Designing a minibinder against bacterial D-aminoacyl-tRNA deacylase

The target is bacterial D-aminoacyl-tRNA deacylase, an enzyme that removes D-amino acids from mischarged tRNAs.

Target sequence: MRVVLQRVSEASVLVDGEVVGAIGPGRGLLLFVGFTHGDGPDVLPRMADKILRLRIFADSAGKMNLSALDVGASLLVVSQFTLYADIRQGRRPSFTDALPPDPAALLFDAFVRELRSSGLTVSTGRFGAHMEVRLVNDGPVTLFLDDRELWPKGD

Starting binder, 67 residues: GIERIRIFDATLKSGRLSSETLRIIKEYAAYVAKRYGNPKKVRIIIEEEKNDNGSTDLYVTLELEHD

Modelled complex:
Amino acid sequence: MRVVLQRVSEASVLVDGEVVGAIGPGRGLLLFVGFTHGDGPDVLPRMADKILRLRIFADSAGKMNLSALDVGASLLVVSQFTLYADIRQGRRPSFTDALPPDPAALLFDAFVRELRSSGLTVSTGRFGAHMEVRLVNDGPVTLFLDDRELWPKGD
Amino acid sequence: GIERIRIFDATLKSGRLSSETLRIIKEYAAYVAKRYGNPKKVRIIIEEEKNDNGSTDLYVTLELEHD
């Protein structure tokens, strides 16, 4: 499971020129989420808790000491299978490491439910659609999260 | 009593329940069931509705029997 996290003041997803999900203006996170073969539901609460508790929002002293939970951030969650692109061989990306669309849709739906259980506002894109994503990165702050790096097998 | 929980309400592109799809349904059903006090019986009900555009709506319901 991979996530690209961006701290945003606003973000939106358009499909065929219509907004299907939006957050802001305000304190928010845009999450691009992808899955690989062998991913299951066990990682979802761990990844959700990690994201929600990361101290990446400024406190009154201007230090990144506050989490999304602390500030009541809004979340925009967008499916992104290309996080599992293999670009090591030739110039054409390979996506064989990405979980197929149908099982990925189920894990995505379950992940969104994990995030919503926090009580934060969670908006989504449209899974599998061609999406136009608009954002204002507020920082900038951009983090890459990979469950296999965060929680190596055997921990 | 019997408790019913909708655990998936999704649109699938192929509608084919691949081995990976079935694994995820089973694992998520087990995960959800543990939140409800370890019931005596667990039933997984999978319902598919074909759409005119060739996609499939998938509904998965968890049926928990408690004593």
């Amino acid at each position: 499971m991979r996530v690209v996290l961006q701290r945003v003041s606003e973000a939106s997803v358009l499909v065929d020129g219509e907004v299907v999900g939006a957050i802001g203006p305000g304190r928010g996170l845009l999450l691009f989420v992808g899955f690989t073969h062998g991913d299951g539901p066990d990682v979802l609460p761990r990844m959700a808790d990690k994201i929600l508790r990361l101290r990446i929002f400024a406190d009154s002293a201007g230090k990144m000491n506050l989490s999304a939970l602390d500030v009541g951030a809004s979340l925009l969650v967008v499916s992104q299978f290309t996080l599992y692109a293999d670009i090591r061989q030739g110039r054409r990306p390979s996506f064989t490491d990405a979980l197929p669309p149908d099982p990925a849709a189920l894990l995505f739906d379950a992940f969104v439910r994990e995030l919503r259980s926090s009580g934060l506002t969670v908006s989504t894109g449209r899974f599998g659609a061609h999406m136009e994503v608009r954002l204002v990165n507020d920082g900038p702050v951009t983090l890459f999260l990979d469950d296999r790096e965060l929680w190596p097998k055997g921990d | 009593g019997i408790e019913r929980i909708r655990i998936f309400d999704a649109t699938l592109k192929s509608g084919r329940l691949s081995s990976e799809t079935l694994r995820i349904i089973k694992e998520y059903a087990a995960y959800v069931a543990k939140r409800y006090g370890n019931p005596k019986k667990v039933r997984i009900i999978i319902e598919e509705e074909k759409n005119d555009n060739g996609s499939t709506d998938l509904y998965v319901t968890l049926e928990l029997e408690h004593d």

The site is mostly helical, taking in target P41 and P45 and a stretch comprising D102, P103, A105, L106, L107, D109, A110, R113 and E114. Target loops add D39, G40 and L99. The binder meets this surface mainly with its first strand, its first helix and the loop between them.

All structures and outcomes here are computed rather than measured, with each effect drawn from a comparison of modelled interfaces. Each variant makes substitutions in the best binder so far, the incumbent, and is judged against it.

1. How does the K13H substitution alter the interaction between binder and target? Prediction: The interaction is diminished. Binder K13 sits in the loop and hydrogen bonds to target D102 through its backbone. Histidine keeps that bond, so the contacts do not explain the loss. The starting design remains the incumbent.

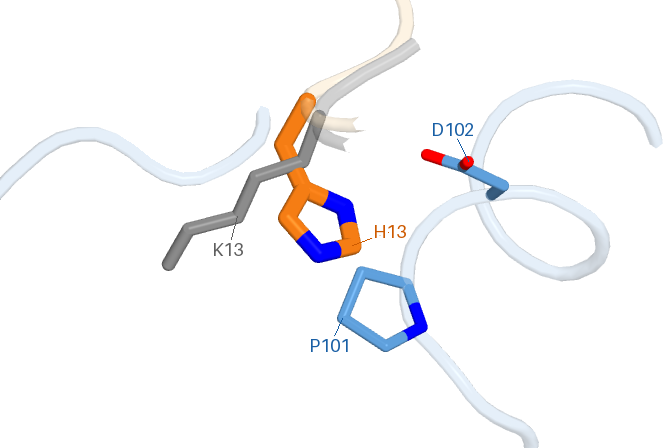
Binder substitution K13H beside target P101 and D102, with the old side chain in gray, the new one in orange and target residues in blue. Each close-up shows one of several predicted models, with close polar atoms joined by dashes; some don't hold up in repeat predictions, and the text doesn't count them.

2. Is K13E an upgrade? Prediction: No, more of a sidegrade. Glutamate preserves the backbone bond to target D102 and adds a contact with target P101. Reversing the charge makes little difference, which suggests that lysine's positive charge is dispensable here. The substitution is not carried forward.

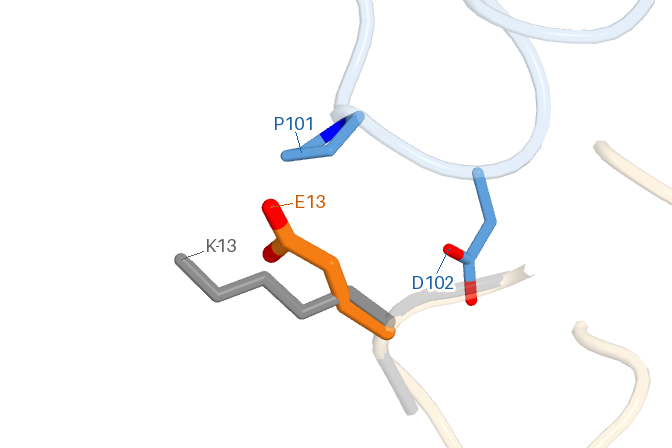
Binder substitution K13E, shown with target P101 and D102.

3. Do L12Y, I25F and Y31W together push affinity up or down? Prediction: Down, by a wide margin. In the incumbent, binder L12 on the first strand lies against target D102 and L106, while helix residues I25 and Y31 meet target L106 and P45, respectively. With larger aromatic side chains at these positions, the binder cannot be placed reliably on the target. Crowding is a plausible cause, though no single substitution can be blamed. The incumbent stays.

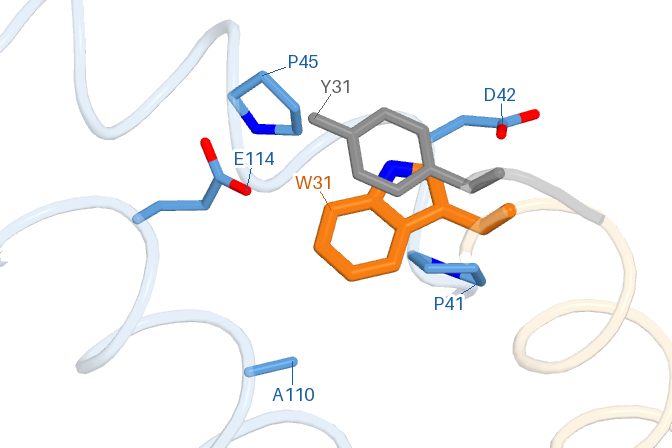
Binder substitution Y31W among target P41, D42, P45, A110 and E114.

4. What do R23T, I24L and Y28F, all in the first helix, do to the interaction? Prediction: They leave it about the same. Threonine gives up arginine's contact with target G38 and its hydrogen bond to the backbone of target D39. Leucine still meets target P103 and L107 but misses L106. Phenylalanine retains target P41 and A110 and also reaches G40, L44 and L107. Elsewhere, binder K13 gains a bond to the backbone of target G128, binder Y31 shifts from target P45 to P41, and binder R35 loses its salt bridge to target E114. Gains and losses may cancel, and the incumbent is unchanged.

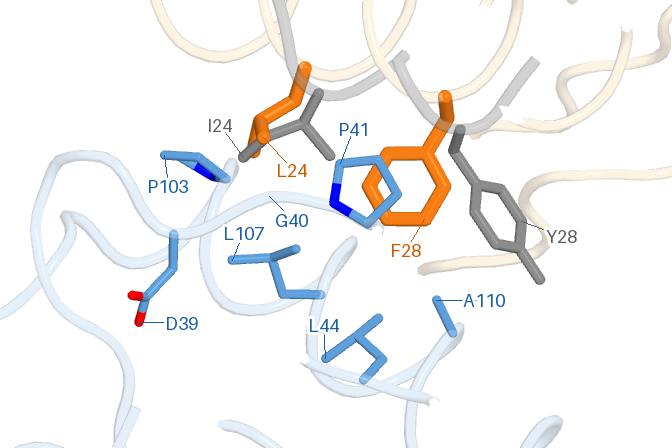
Binder substitutions Y28F and I24L, with target G40, P41, L44, P103, L107 and A110.

5. Is R23D an improvement? Prediction: No, a sideways move. Like threonine, aspartate finds no lasting partner on the target. The hydrogen bond from binder E20 to target H37 also disappears, while binder Y28 gains one to target E114, among other shifts. Arginine's hold on the target loop at G38 and D39 therefore seems replaceable, although the incumbent keeps it.

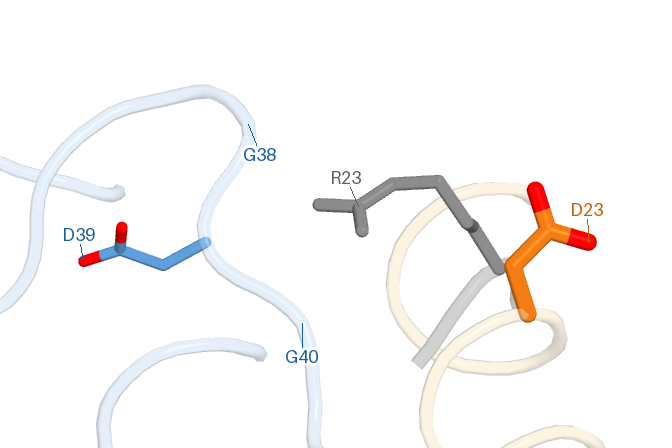
Binder substitution R23D next to target G38, D39 and G40.

6. Which way do F8H, S14P and E20R move affinity? Prediction: Sharply down. Beforehand, binder F8 rests on target L106, binder S14 hydrogen bonds to target D102, and binder E20 bonds to target H37 and touches P103. Afterwards, no trustworthy bound arrangement emerges. Histidine makes the strand more polar, proline removes a hydroxyl and a backbone NH from the loop, and arginine reverses a charge on the helix. Any of these could contribute, and none is adopted.

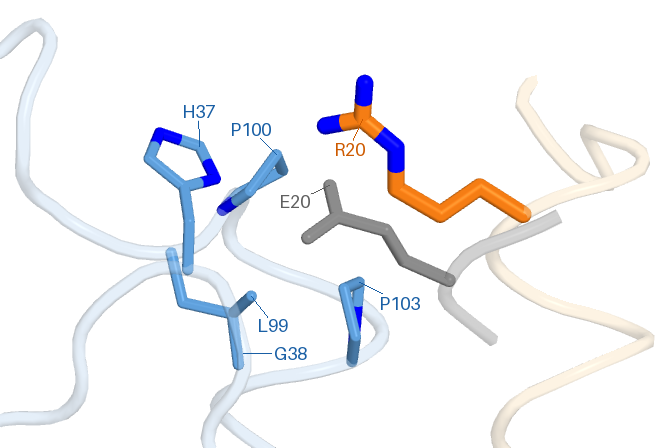
Binder substitution E20R, with target H37, G38, L99, P100 and P103.

7. How does Y28I affect the interaction? Prediction: It is weakened. Binder Y28 spans target P41 and A110 from the first helix. Isoleucine keeps P41 but trades A110 for target L106, which in turn loses touch with binder L58 on the third strand. A broad ring probably bridges this part of the site better than a short, branched side chain, consistent with phenylalanine being tolerated in variant 4. Tyrosine stays.

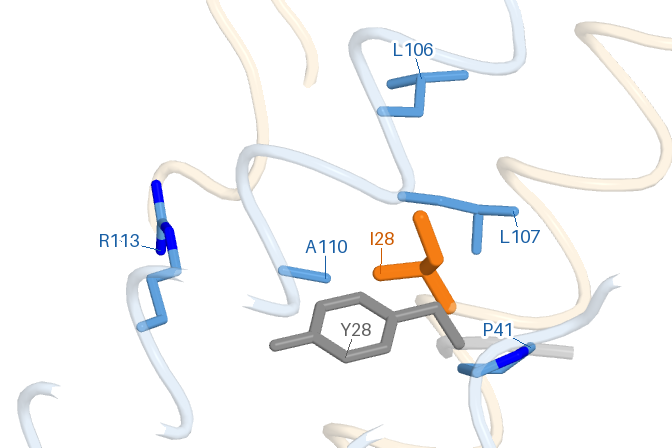
Binder substitution Y28I amid target P41, L106, L107, A110 and R113.

8. Is D9L an upgrade? Prediction: No, a downgrade. Binder D9, on the first strand, only grazes target D109 and R113. Leucine settles against target L106 and makes a backbone hydrogen bond to R113, but binder F8 and L58 both lose contact with L106. The new hydrophobic side chain may simply displace better packing, and the incumbent keeps aspartate.

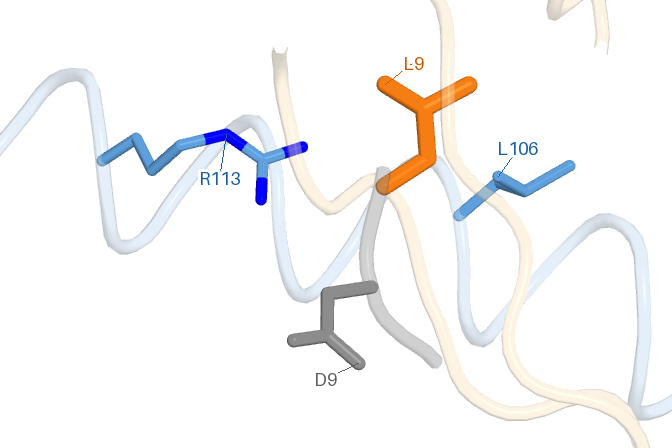
Binder substitution D9L, shown with target L106 and R113.

9. Does Y31R push affinity up or down? Prediction: Up. Tyrosine at this helix position leans on target P45, whereas arginine lies against target D42 and forms a salt bridge with it. Pairing a long, positive side chain with an acidic residue is the likely source of the gain. The Y31R variant becomes the incumbent.

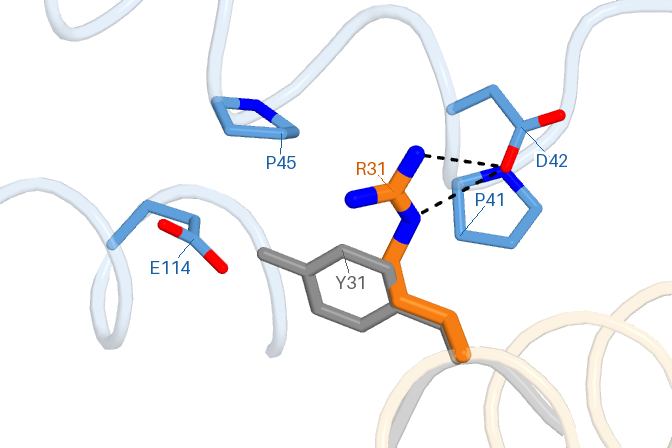
Binder substitution Y31R near target P41, D42, P45 and E114.

10. How does E20Q change the interaction? Prediction: It is essentially unaltered. Glutamate and glutamine both touch target P103 from the first helix, so their shared shape may matter more than charge. Small rearrangements add packing against target L106, D109 and A110, but cost the hydrogen bonds from binder G15 to target D102 and from binder R23 to target D39. The incumbent retains E20.

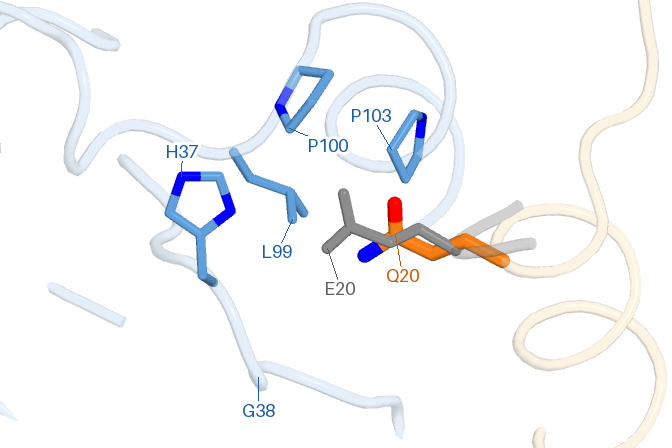
Binder substitution E20Q beside target H37, G38, L99, P100 and P103.

11. Is F8V a step forward? Prediction: No, a step back. Phenylalanine reaches from the first strand to target L106, while valine only skims target L106, D109 and R113. Binder L12 also loses its contact with L106. Valine suits strands in general, but it appears too short to cover this hydrophobic patch, and it is set aside.

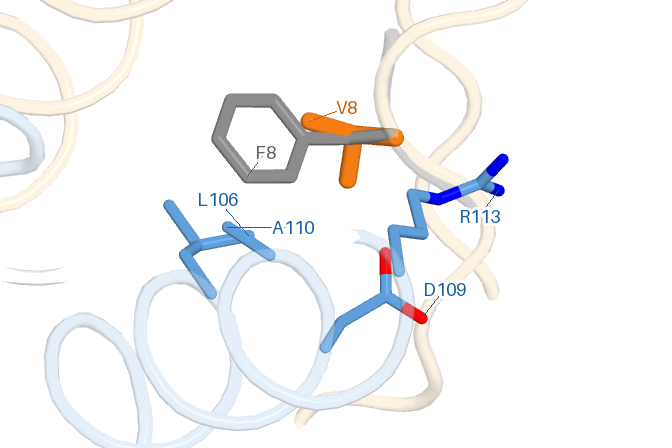
Binder substitution F8V facing target L106, D109, A110 and R113.

12. Does K13R raise or lower affinity? Prediction: Neither, it seems. Both side chains touch target P101, and the backbone bond to target D102 persists. Lysine, glutamate and arginine fare alike, as might be expected where the main chain does the bonding, although histidine remains an unexplained exception. The incumbent keeps lysine.

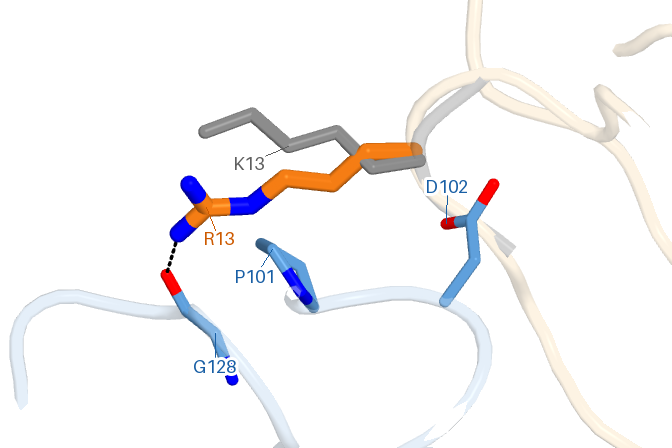
Binder substitution K13R, with target P101, D102 and G128.

13. What does F8M do to the interaction? Prediction: The interaction is enhanced. Methionine meets target L106 just as phenylalanine does. Around it, binder T21 gains contact with L106 as binder I24 and L58 lose theirs, and binder E20 reaches target L99. Methionine may offer the reach that valine lacks, with more freedom to adjust than a rigid ring. The new incumbent carries F8M and Y31R.

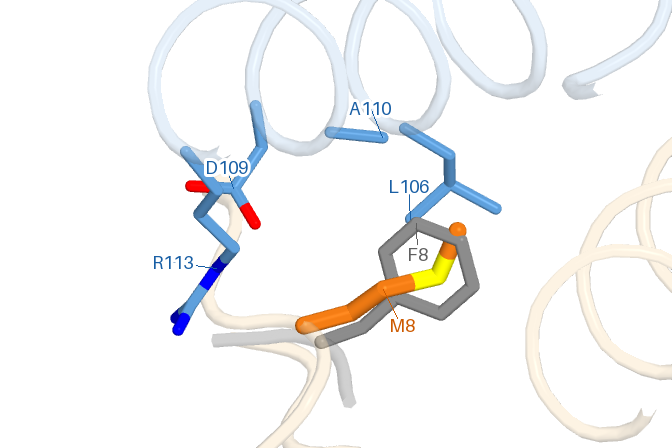
Binder substitution F8M facing target L106, D109, A110 and R113.

14. Is R31Y an upgrade in this setting? Prediction: No, a downgrade. The restored tyrosine touches target P45 and E114 and hydrogen bonds to the latter, but the salt bridge to target D42 is gone. Read alongside variant 9, this suggests that the charge pair is worth more than tyrosine's contacts. The incumbent is unchanged.

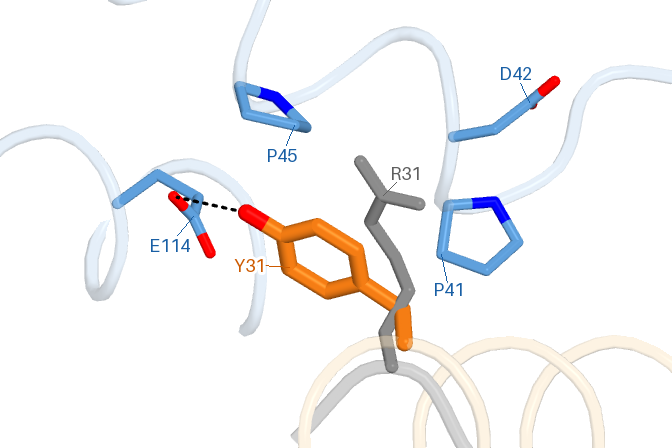
Binder substitution R31Y near target P41, D42, P45 and E114.

15. Do T21E, R31Y and T56A together push affinity up or down? Prediction: Up. In the first helix, binder T21 touches only target L106, whereas glutamate extends across target D102, P103 and L106, despite bringing its negative charge near that of D102. Binder position 31 exchanges the salt bridge with target D42 for contact with target P45. Binder position 56, on the third strand, has no persistent target contact as either residue. Binder Y28 gains a hydrogen bond to target E114, while binder G15 and R23 lose theirs to the target. Since R31Y alone is unfavorable, the gain presumably depends on T21E, T56A or an interplay among the substitutions. All three pass into the new incumbent.

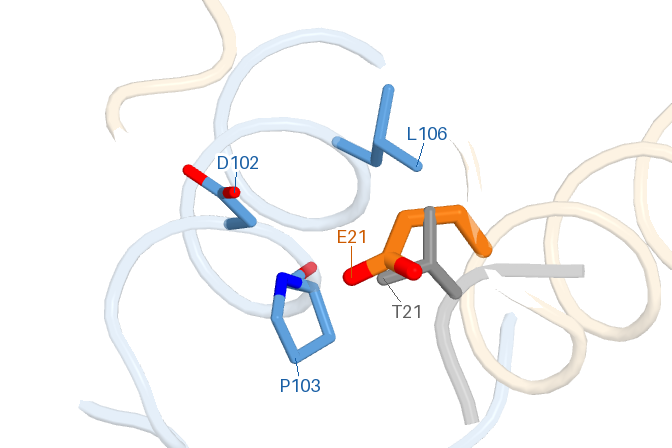
Binder substitution T21E beside target D102, P103 and L106.

16. How does Y28W alter the interaction? Prediction: It stays much the same. Tryptophan keeps target P41 and A110 and adds L44, but gives up tyrosine's contact and hydrogen bond with target E114. Binder D9 meanwhile gains a salt bridge to target R113. The even trade supports the idea that several aromatic rings can serve here. The incumbent retains tyrosine.

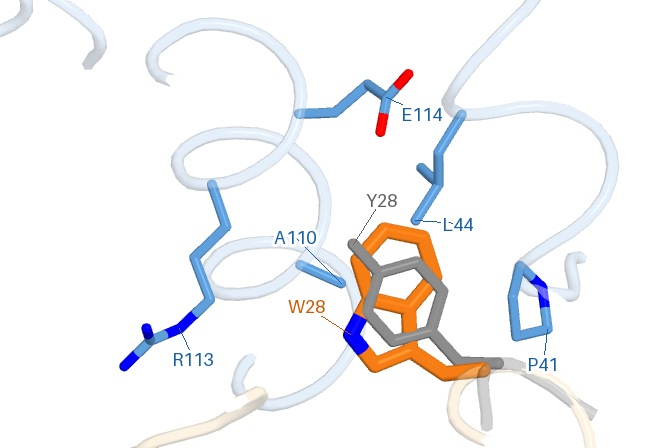
Binder substitution Y28W among target P41, L44, A110, R113 and E114.

The best design overall is variant 15, which differs from the start by F8M, T21E and T56A, position 31 having returned to tyrosine. It is predicted to be far better than the starting binder, and its interface is modelled with confidence.

Final sequence: GIERIRIMDATLKSGRLSSEELRIIKEYAAYVAKRYGNPKKVRIIIEEEKNDNGSADLYVTLELEHD

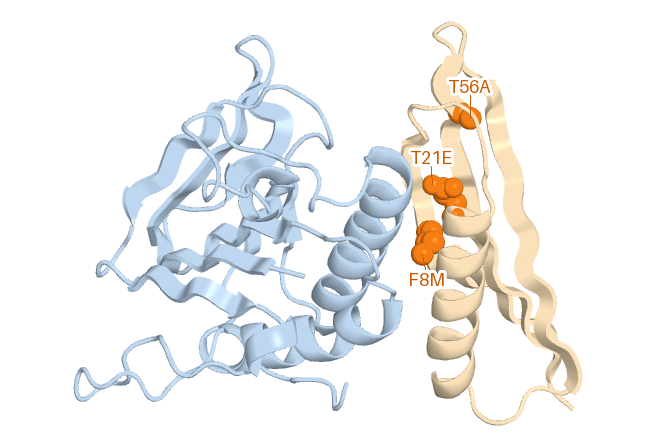
The whole final complex, with the target in pale blue, the binder in pale orange and the side chains that differ from the start as orange spheres.

The predictions favor a binder that covers the hydrophobic patch at target P103, L106 and L107, here using binder M8, L12, E21, I24 and I25. At binder position 8 they favor a long nonpolar side chain, with methionine ahead of phenylalanine and valine behind it. Position 28 is best kept aromatic, spanning target P41 and A110. Glutamate at 21 and alanine at 56 belong to the best combination, though their separate effects are unknown. At position 31, arginine paired with target D42 beats tyrosine in single substitutions, but it is untested alongside binder E21 and A56.

Polar contacts surround this modelled core. The backbone of the binder's first strand bonds to target D109 and R113, binder K13 and S14 hold target D102, and binder R35 pairs with target E114. Binder positions 13, 20 and 23 tolerate some changes of charge, without gain.

The predictions disfavor short, branched side chains at binder positions 8 and 28, leucine at 9 and histidine at 13. They weigh most heavily against enlarging positions 12, 25 and 31 with aromatics all at once, and against combining F8H, S14P and E20R.